# Nanobody designs against a Deinococcus ester cyclase

Target, an ester cyclase from Deinococcus (possibly a single domain): MTEPREVTLAPVHRFYEMYDTHDPGLLDGLLAPEYVGEVNGRRVVGPEAAKGVIGAFLAAFPDVRYGVEETLVEGHRVLTRWRAVATHLGPFEGVPLSARQVTMTGMTLFHIAGERIAALWTVWDVHGLLEQVRP

Starting nanobody, with sequential rather than antibody numbering: EVQLQESGGGLVQAGGSLRLSCAASGSIAGANYVGWYRQAPGKQREVVAVITKSGITNYVDSVKGRFTISRDNAKNTVYLQMNSLKPEDTAVYYCNVRRSVEGPEEEWGKGTLVTVSS

This is the structural model for those sequences.
Amino acid sequence: MTEPREVTLAPVHRFYEMYDTHDPGLLDGLLAPEYVGEVNGRRVVGPEAAKGVIGAFLAAFPDVRYGVEETLVEGHRVLTRWRAVATHLGPFEGVPLSARQVTMTGMTLFHIAGERIAALWTVWDVHGLLEQVRP
Amino acid sequence: EVQLQESGGGLVQAGGSLRLSCAASGSIAGANYVGWYRQAPGKQREVVAVITKSGITNYVDSVKGRFTISRDNAKNTVYLQMNSLKPEDTAVYYCNVRRSVEGPEEEWGKGTLVTVSS
């Protein structure tokens, strides 16, 4: 029998496993039909839009690996503090590829409904990334 | 460790074409990416084109539509087809192989000079 914490964490673990496989299709059945995400202030509505945004990110960073450094759970909310490493191998935010090794850091707040992610909010350090890849 | 040898450089008139080759002493099929870089006199080395393990290609804007990177894993060789060459493409071109996103596993060739005359 899984503790309530483990049940709440399971969708979050699957979300990061999607990055391990680099397959946005794994978001099918993981994101609720009414899913709403917000990434650095930009709203993303529905699982199909989320797959599009993540797909574009993976095109620029096709070898990205996430590490979750801290996890806080309160009720049906999960906060992760994460670090990702990647190579800048495609255009991103108006910056052409640089082939530089990069580190990205951020935080994501998940709202869990049942076994699905109903919402998330991500703030991550795009400025710090751009400082690593600009000439 | 893989050793890299570039060839195919030379003098060409603007508008012309060259094909660079990079022969590797061992397998490049599993490399995280393979790339071509260039260094013009007085400038820093810059990436020109990359091809990833999965075959995704990306180019710096100044060469898009003119240059094509490819690889032949059976021959452990990477190519850069350079068309519509411009004088600003003049540089020493280096082949680069990176085996892991983490760690120090990066190999460079010795370079081949490309000179594009006007």

All complexes here were modelled, and all binding outcomes are predictions rather than measurements.

Design 1. The p.Asn58Arg, p.Arg98Gln and p.Glu106Lys variant was predicted to bind far more weakly than the incumbent, the starting nanobody. In CDR2, Asn58 had hydrogen-bonded to the backbone of target Leu89. In CDR3, Arg98 had bonded to target Gln101, while Glu106 had no stable contact. The variant could not be placed reliably, leaving the cause unresolved.

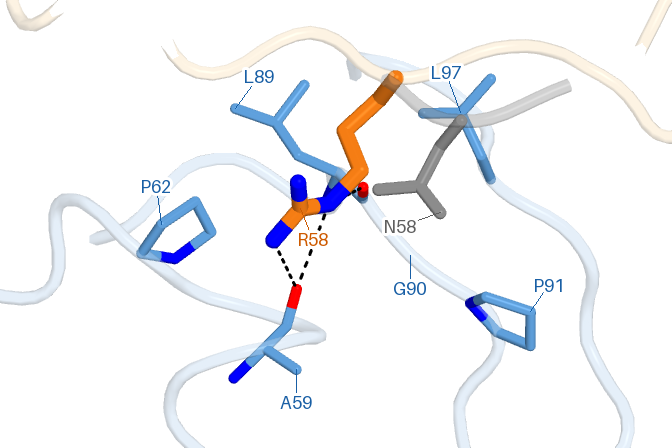
The p.Asn58Arg swap near target Leu89, Gly90 and Leu97, with the old side chain gray, the new one orange and target residues blue. Only one of the repeated predictions is pictured each time, with dashes for its possible hydrogen bonds; some don't hold up in repeat predictions, and the text doesn't count them.

Design 2. The p.Asn32Glu, p.Tyr33Pro and p.Asn58Ser variant lost much of its predicted affinity. In CDR1, Asn32 had hydrogen-bonded to target Asp63, and Tyr33 had rested on target Thr87 and Leu89. Glutamate might repel Asp63 and proline might distort the loop, but no dependable model emerged to check either idea.

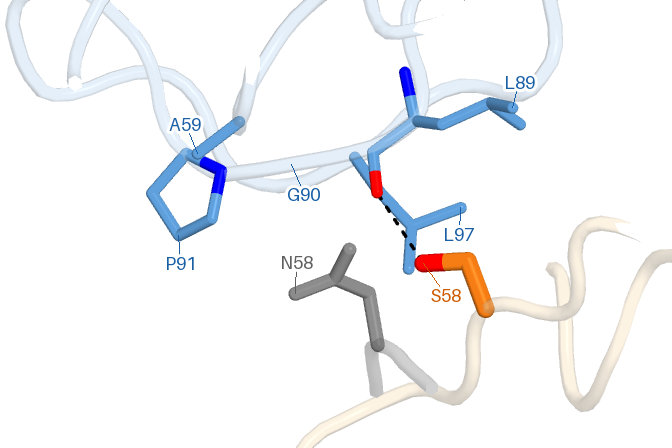
The p.Asn58Ser swap near target Leu89, Gly90 and Leu97.

Design 3. With p.Thr52Ile in CDR2, the incumbent was predicted to be outperformed. Threonine had only grazed target Pro62 and Leu89, whereas isoleucine packed against both, plausibly suiting these nonpolar loop residues. Elsewhere some packing was lost, but binder Arg98 bonded to the backbone of target Ala99, and binder Glu102 formed a salt bridge with target Arg83. This design became the incumbent.

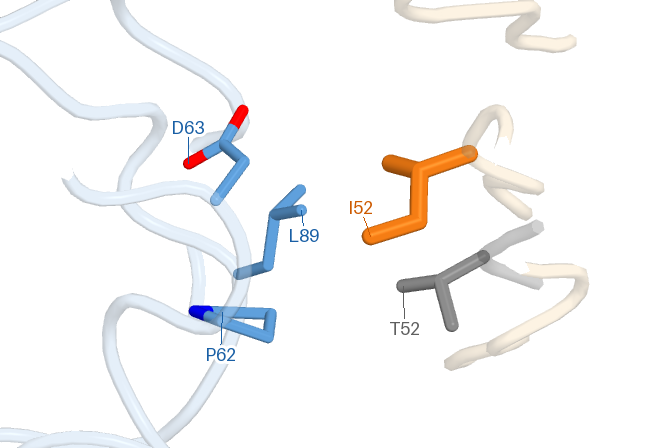
The p.Thr52Ile swap beside target Pro62, Asp63 and Leu89.

Design 4. The computed verdict on p.Arg98Gln alone was much worse binding. Arginine had bonded to the backbone of target Ala99 and lain against target Gln101, while glutamine merely brushed target Asp63. The binder shifted, losing its Asn32 hydrogen bond and some Val101 packing. In this background, the shorter side chain apparently could not hold CDR3 in place.

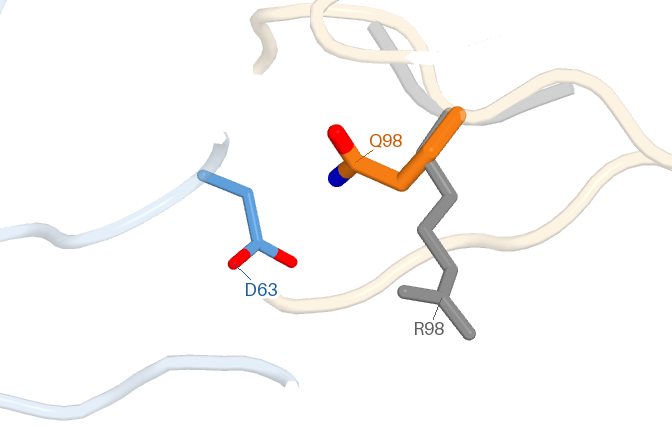
The p.Arg98Gln swap near target Asp63, with the old binder overlaid on the new pose.

Design 5. The p.Tyr59Arg, p.Ser100Val, p.Glu102Tyr and p.Gly103Leu variant was a far weaker predicted binder than the incumbent. In CDR3, position 100 lost its backbone hydrogen bond to target Gln101, position 102 lost its salt bridge and its packing on target Val85, and Leu103 found no steady partner. Position 59 in CDR2 stayed marginal. The CDR3 losses probably contributed, though none was isolated.

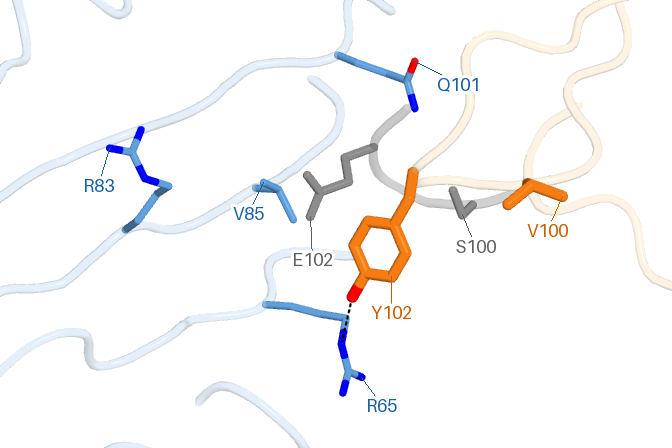
The p.Glu102Tyr and p.Ser100Val swaps with target Arg65, Arg83, Val85 and Gln101.

Design 6. The p.Tyr33Leu, p.Tyr59Phe, p.Val101Thr and p.Gly103Ser variant dropped sharply in predicted affinity. Binder Val101 had packed against target Asp63, Val85 and Ala86, with a backbone bond to target Gln101. Threonine, similar in shape but polar, only skimmed Asp63, suggesting a preference for a nonpolar side chain. Leu33 also traded target Thr87 and Ala99 for Pro62, while Phe59 and Ser103 contributed little contact.

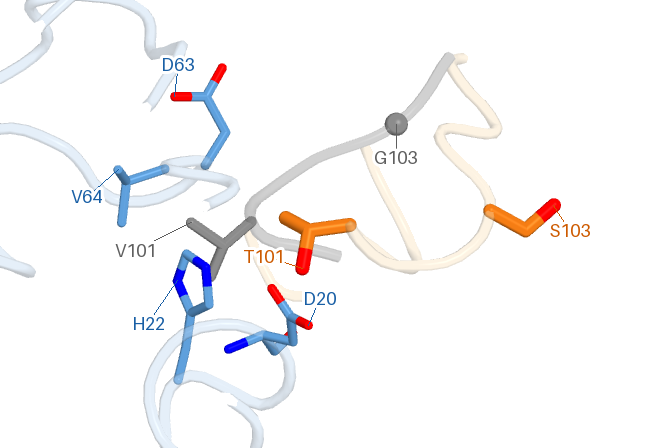
The p.Val101Thr and p.Gly103Ser swaps with target Asp20, His22, Asp63 and Val64, with the old binder overlaid on the new pose.

Design 7. Against p.Glu102Trp, the incumbent was predicted to remain much the better binder. Tryptophan packed on target Arg65 and Val85 but could not keep the salt bridge to target Arg83. Binder Asn32 and Val101 also lost contacts with target Asp63. A bulky neutral ring seemed a poor substitute for an acid beside these arginines.

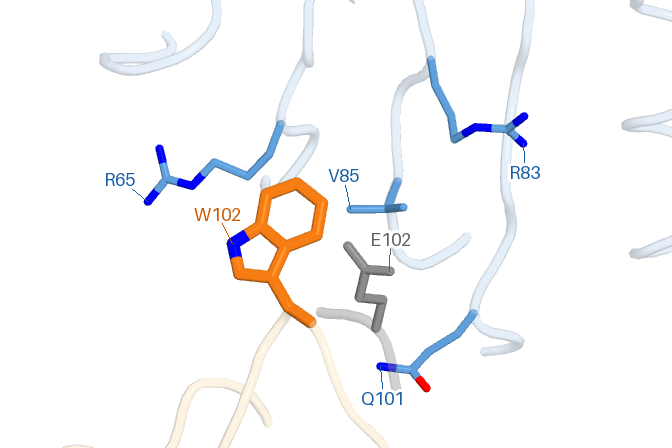
The p.Glu102Trp swap with target Arg65, Arg83, Val85 and Gln101.

Design 8. The computed verdict on p.Tyr33Leu, p.Val101Met, p.Glu102Gln and p.Gly103Val was far poorer binding. The swaps removed a CDR1 ring, lengthened the side chain facing target Val85 and neutralized the acid paired with target Arg83. With no trustworthy placement, their effects could not be separated.

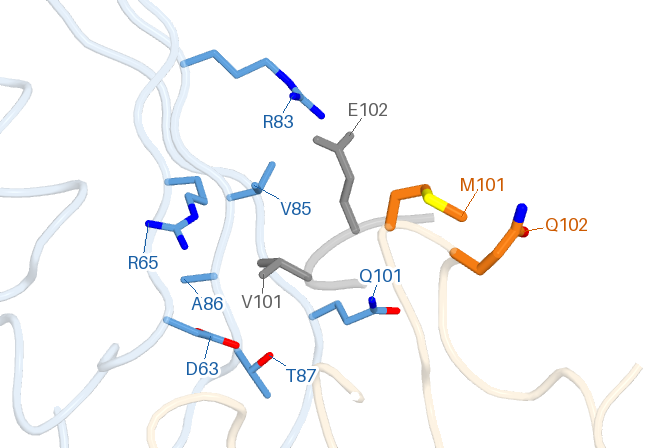
The p.Val101Met and p.Glu102Gln swaps, overlaid on the earlier pose, near target Asp63, Arg83, Val85 and Gln101.

Design 9. The p.Tyr33Val, p.Ile56Leu, p.Tyr59Ser and p.Gly103Thr variant was a stronger predicted binder than the incumbent and replaced it. The compact Val33 still packed on target Thr87 and Leu89, and Thr103 gained a backbone hydrogen bond to target Gln101. In CDR2, Leu56 and Ser59 made little or no contact. The new bond may have helped offset Glu102 losing its salt bridge and packing, but no swap could be credited alone.

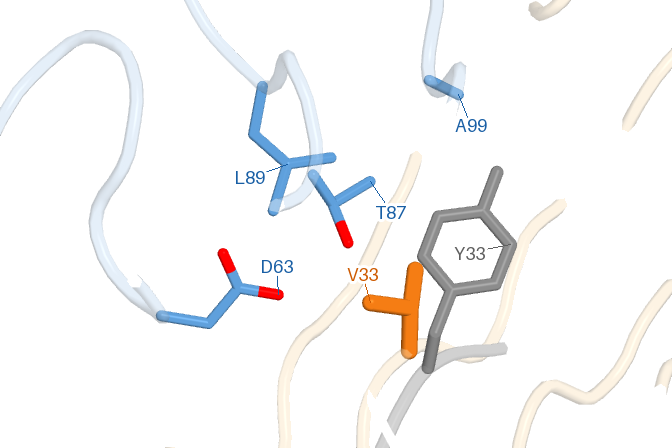
The p.Tyr33Val swap with target Asp63, Thr87, Leu89 and Ala99.

Design 10. The p.Asn58Arg, p.Val101Tyr and p.Pro104Leu variant lost predicted affinity. Arg58 kept the backbone bond to target Leu89. Tyr101 bonded to target Asp63 but gave up valine's backbone bond to target Gln101, and Leu104 in CDR3 lost proline's faint contact. Binder Asn32 lost its own bond to Asp63, while Val33 and Val50 left target Leu89, so the larger side chains may have unsettled their neighbours.

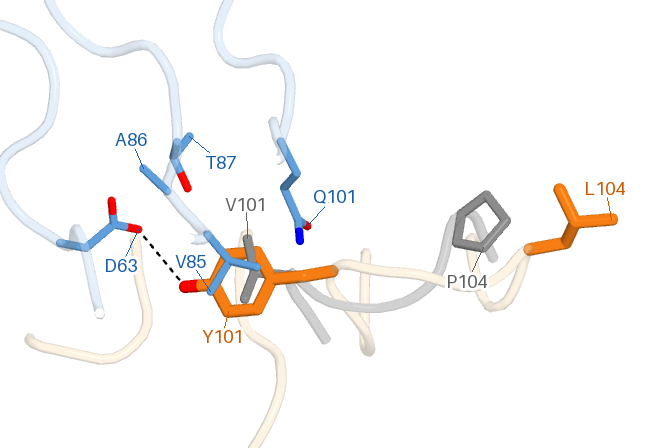
The p.Val101Tyr and p.Pro104Leu swaps with target Asp63, Val85 and Gln101, with the old binder overlaid on the new pose.

Design 11. Against p.Val33Tyr, p.Arg98Lys, p.Glu102Tyr and p.Pro104Leu, the incumbent was expected to bind far better. Tyr33 exchanged target Thr87 for Ala99. Lys98 still lay against target Gln101 but lacked arginine's backbone bond to Ala99. Tyr102 and Leu104 added packing, which apparently did not make up for the other changes.

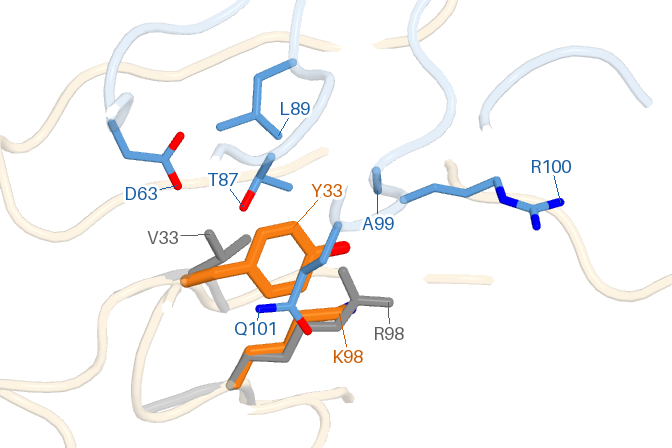
The p.Val33Tyr and p.Arg98Lys swaps with target Thr87, Leu89, Ala99 and Gln101.

Design 12. The computed verdict on p.Ile52Thr, p.Ser54Gly and p.Thr103Asp was roughly steady binding, and the incumbent stayed. Position 52 stopped packing on target Pro62, but binder Leu56 took up that contact, perhaps compensating. Position 54 in CDR2 had no stable contact either way. Asp103 lost the backbone bond to target Gln101, suggesting that this bond was dispensable.

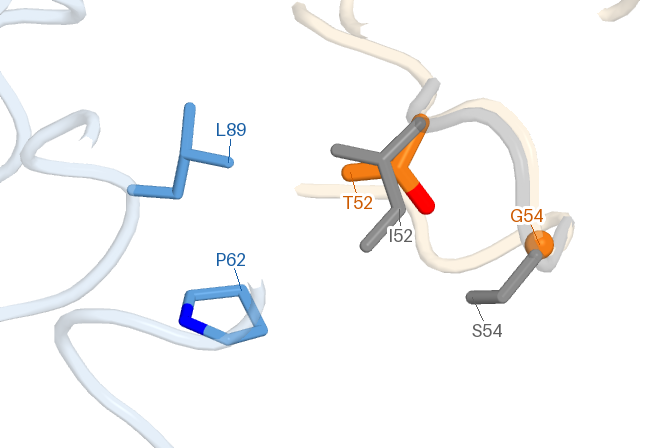
The p.Ile52Thr and p.Ser54Gly swaps near target Pro62 and Leu89.

Design 13. The p.Ile52Thr, p.Arg98Gln and p.Arg99Tyr variant was predicted to bind more strongly and became the incumbent. Unlike in design 4, Gln98 kept the hydrogen bond to the backbone of target Ala99, so its effect seemed to depend on the surrounding sequence. Thr52 only grazed target Leu89, neither residue at CDR3 position 99 held a contact, and binder Val101 lost its backbone bond. The contacts did not explain the gain.

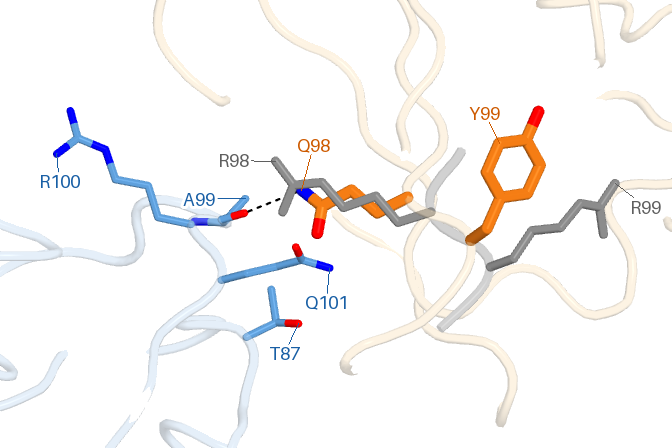
The p.Arg98Gln and p.Arg99Tyr swaps with target Thr87, Ala99, Arg100 and Gln101.

Design 14. The p.Asn58Tyr, p.Ser59Arg and p.Pro104Ser variant lost a great deal of predicted affinity. Tyr58 packed on target Leu97 but lacked asparagine's backbone bond to target Leu89, and the other two positions lost their slight contacts. The binder shifted: its Asn32 moved from target Asp63 to Gln101, and its Val33 left target Thr87 and Leu89. Losing the anchor at position 58 may have allowed this.

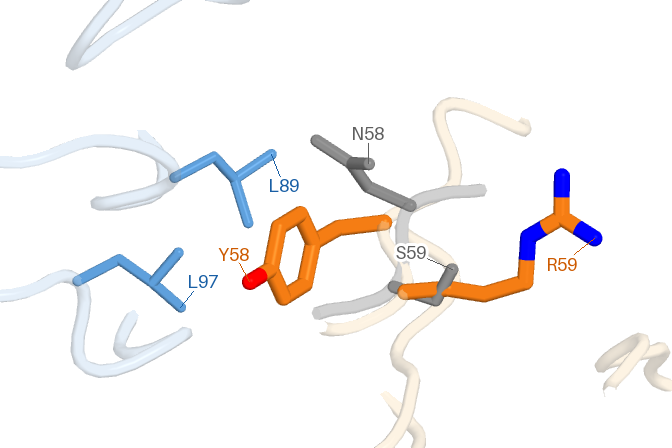
The p.Asn58Tyr and p.Ser59Arg swaps with target Leu89 and Leu97, with the old binder overlaid on the new pose.

Design 15. Against p.Val50Ile, p.Ser59Met and p.Gln98Ser, the incumbent was predicted to stay well ahead. In CDR2, Val50 had packed on target Leu89 and Leu97, but isoleucine kept only Leu89, and Met59 remained marginal. Ser98, probably too short, missed the backbone of target Ala99. Binder Asn58 also left Leu97, and binder Thr103 lost its backbone bond.

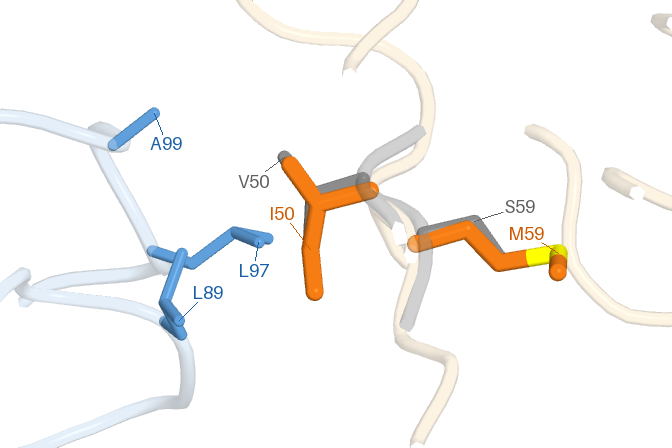
The p.Val50Ile and p.Ser59Met swaps with target Leu89, Leu97 and Ala99.

Design 16. The computed verdict on p.Asn32His was worse binding. Histidine kept the hydrogen bond to target Asp63 and added packing against it, so the contacts did not account for the decline.

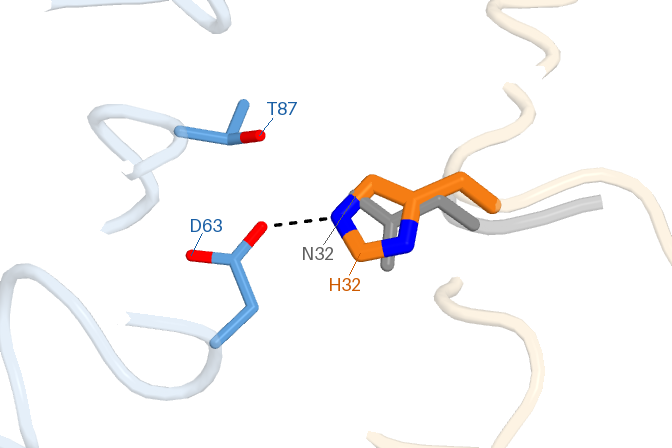
The p.Asn32His swap with target Asp63 and Thr87.

Design 13 was the best overall, with a confidently modelled interface and far better predicted binding than the start. It carried p.Tyr33Val, p.Ile56Leu, p.Tyr59Ser, p.Arg98Gln, p.Arg99Tyr and p.Gly103Thr, with position 52 back to threonine.

Final nanobody: EVQLQESGGGLVQAGGSLRLSCAASGSIAGANVVGWYRQAPGKQREVVAVITKSGLTNSVDSVKGRFTISRDNAKNTVYLQMNSLKPEDTAVYYCNVQYSVETPEEEWGKGTLVTVSS

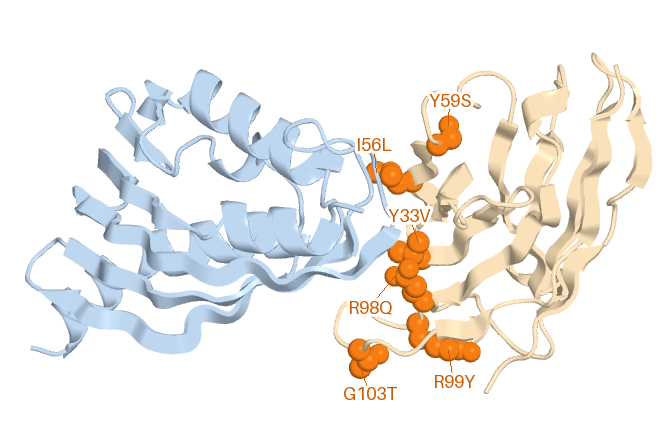
The final complex, with the target pale blue, the binder pale orange and side chains that differ from the start as orange spheres.

The predictions favored modest nonpolar side chains over the target's loops. Binder Val33 and Val50 covered target Leu89, framework Val47 and Val60 joined Val50 on target Leu97, and Leu56 met target Pro62. On the strands, binder Val101 packed against target Val85 and Ala86, and every design replacing it fared worse, though always alongside other swaps.

The favored polar contacts were asparagine at binder position 32 for target Asp63, asparagine at 58 for the target Leu89 backbone, and arginine or glutamine at 98, depending on background, for the target Ala99 backbone. Binder Ser100 and Thr103 made backbone bonds to target Gln101. Glutamate was preferred at 102, where it ended up paired with target Arg65, although its salt bridge was not present in every improved design.

The predictions argued against tryptophan at binder position 102 and histidine at 32. Less directly, they disfavored bulky residues at 58 and 101, and serine or lysine at 98. Extra packing by one side chain was not enough reason to keep a swap, especially when neighbouring contacts were lost.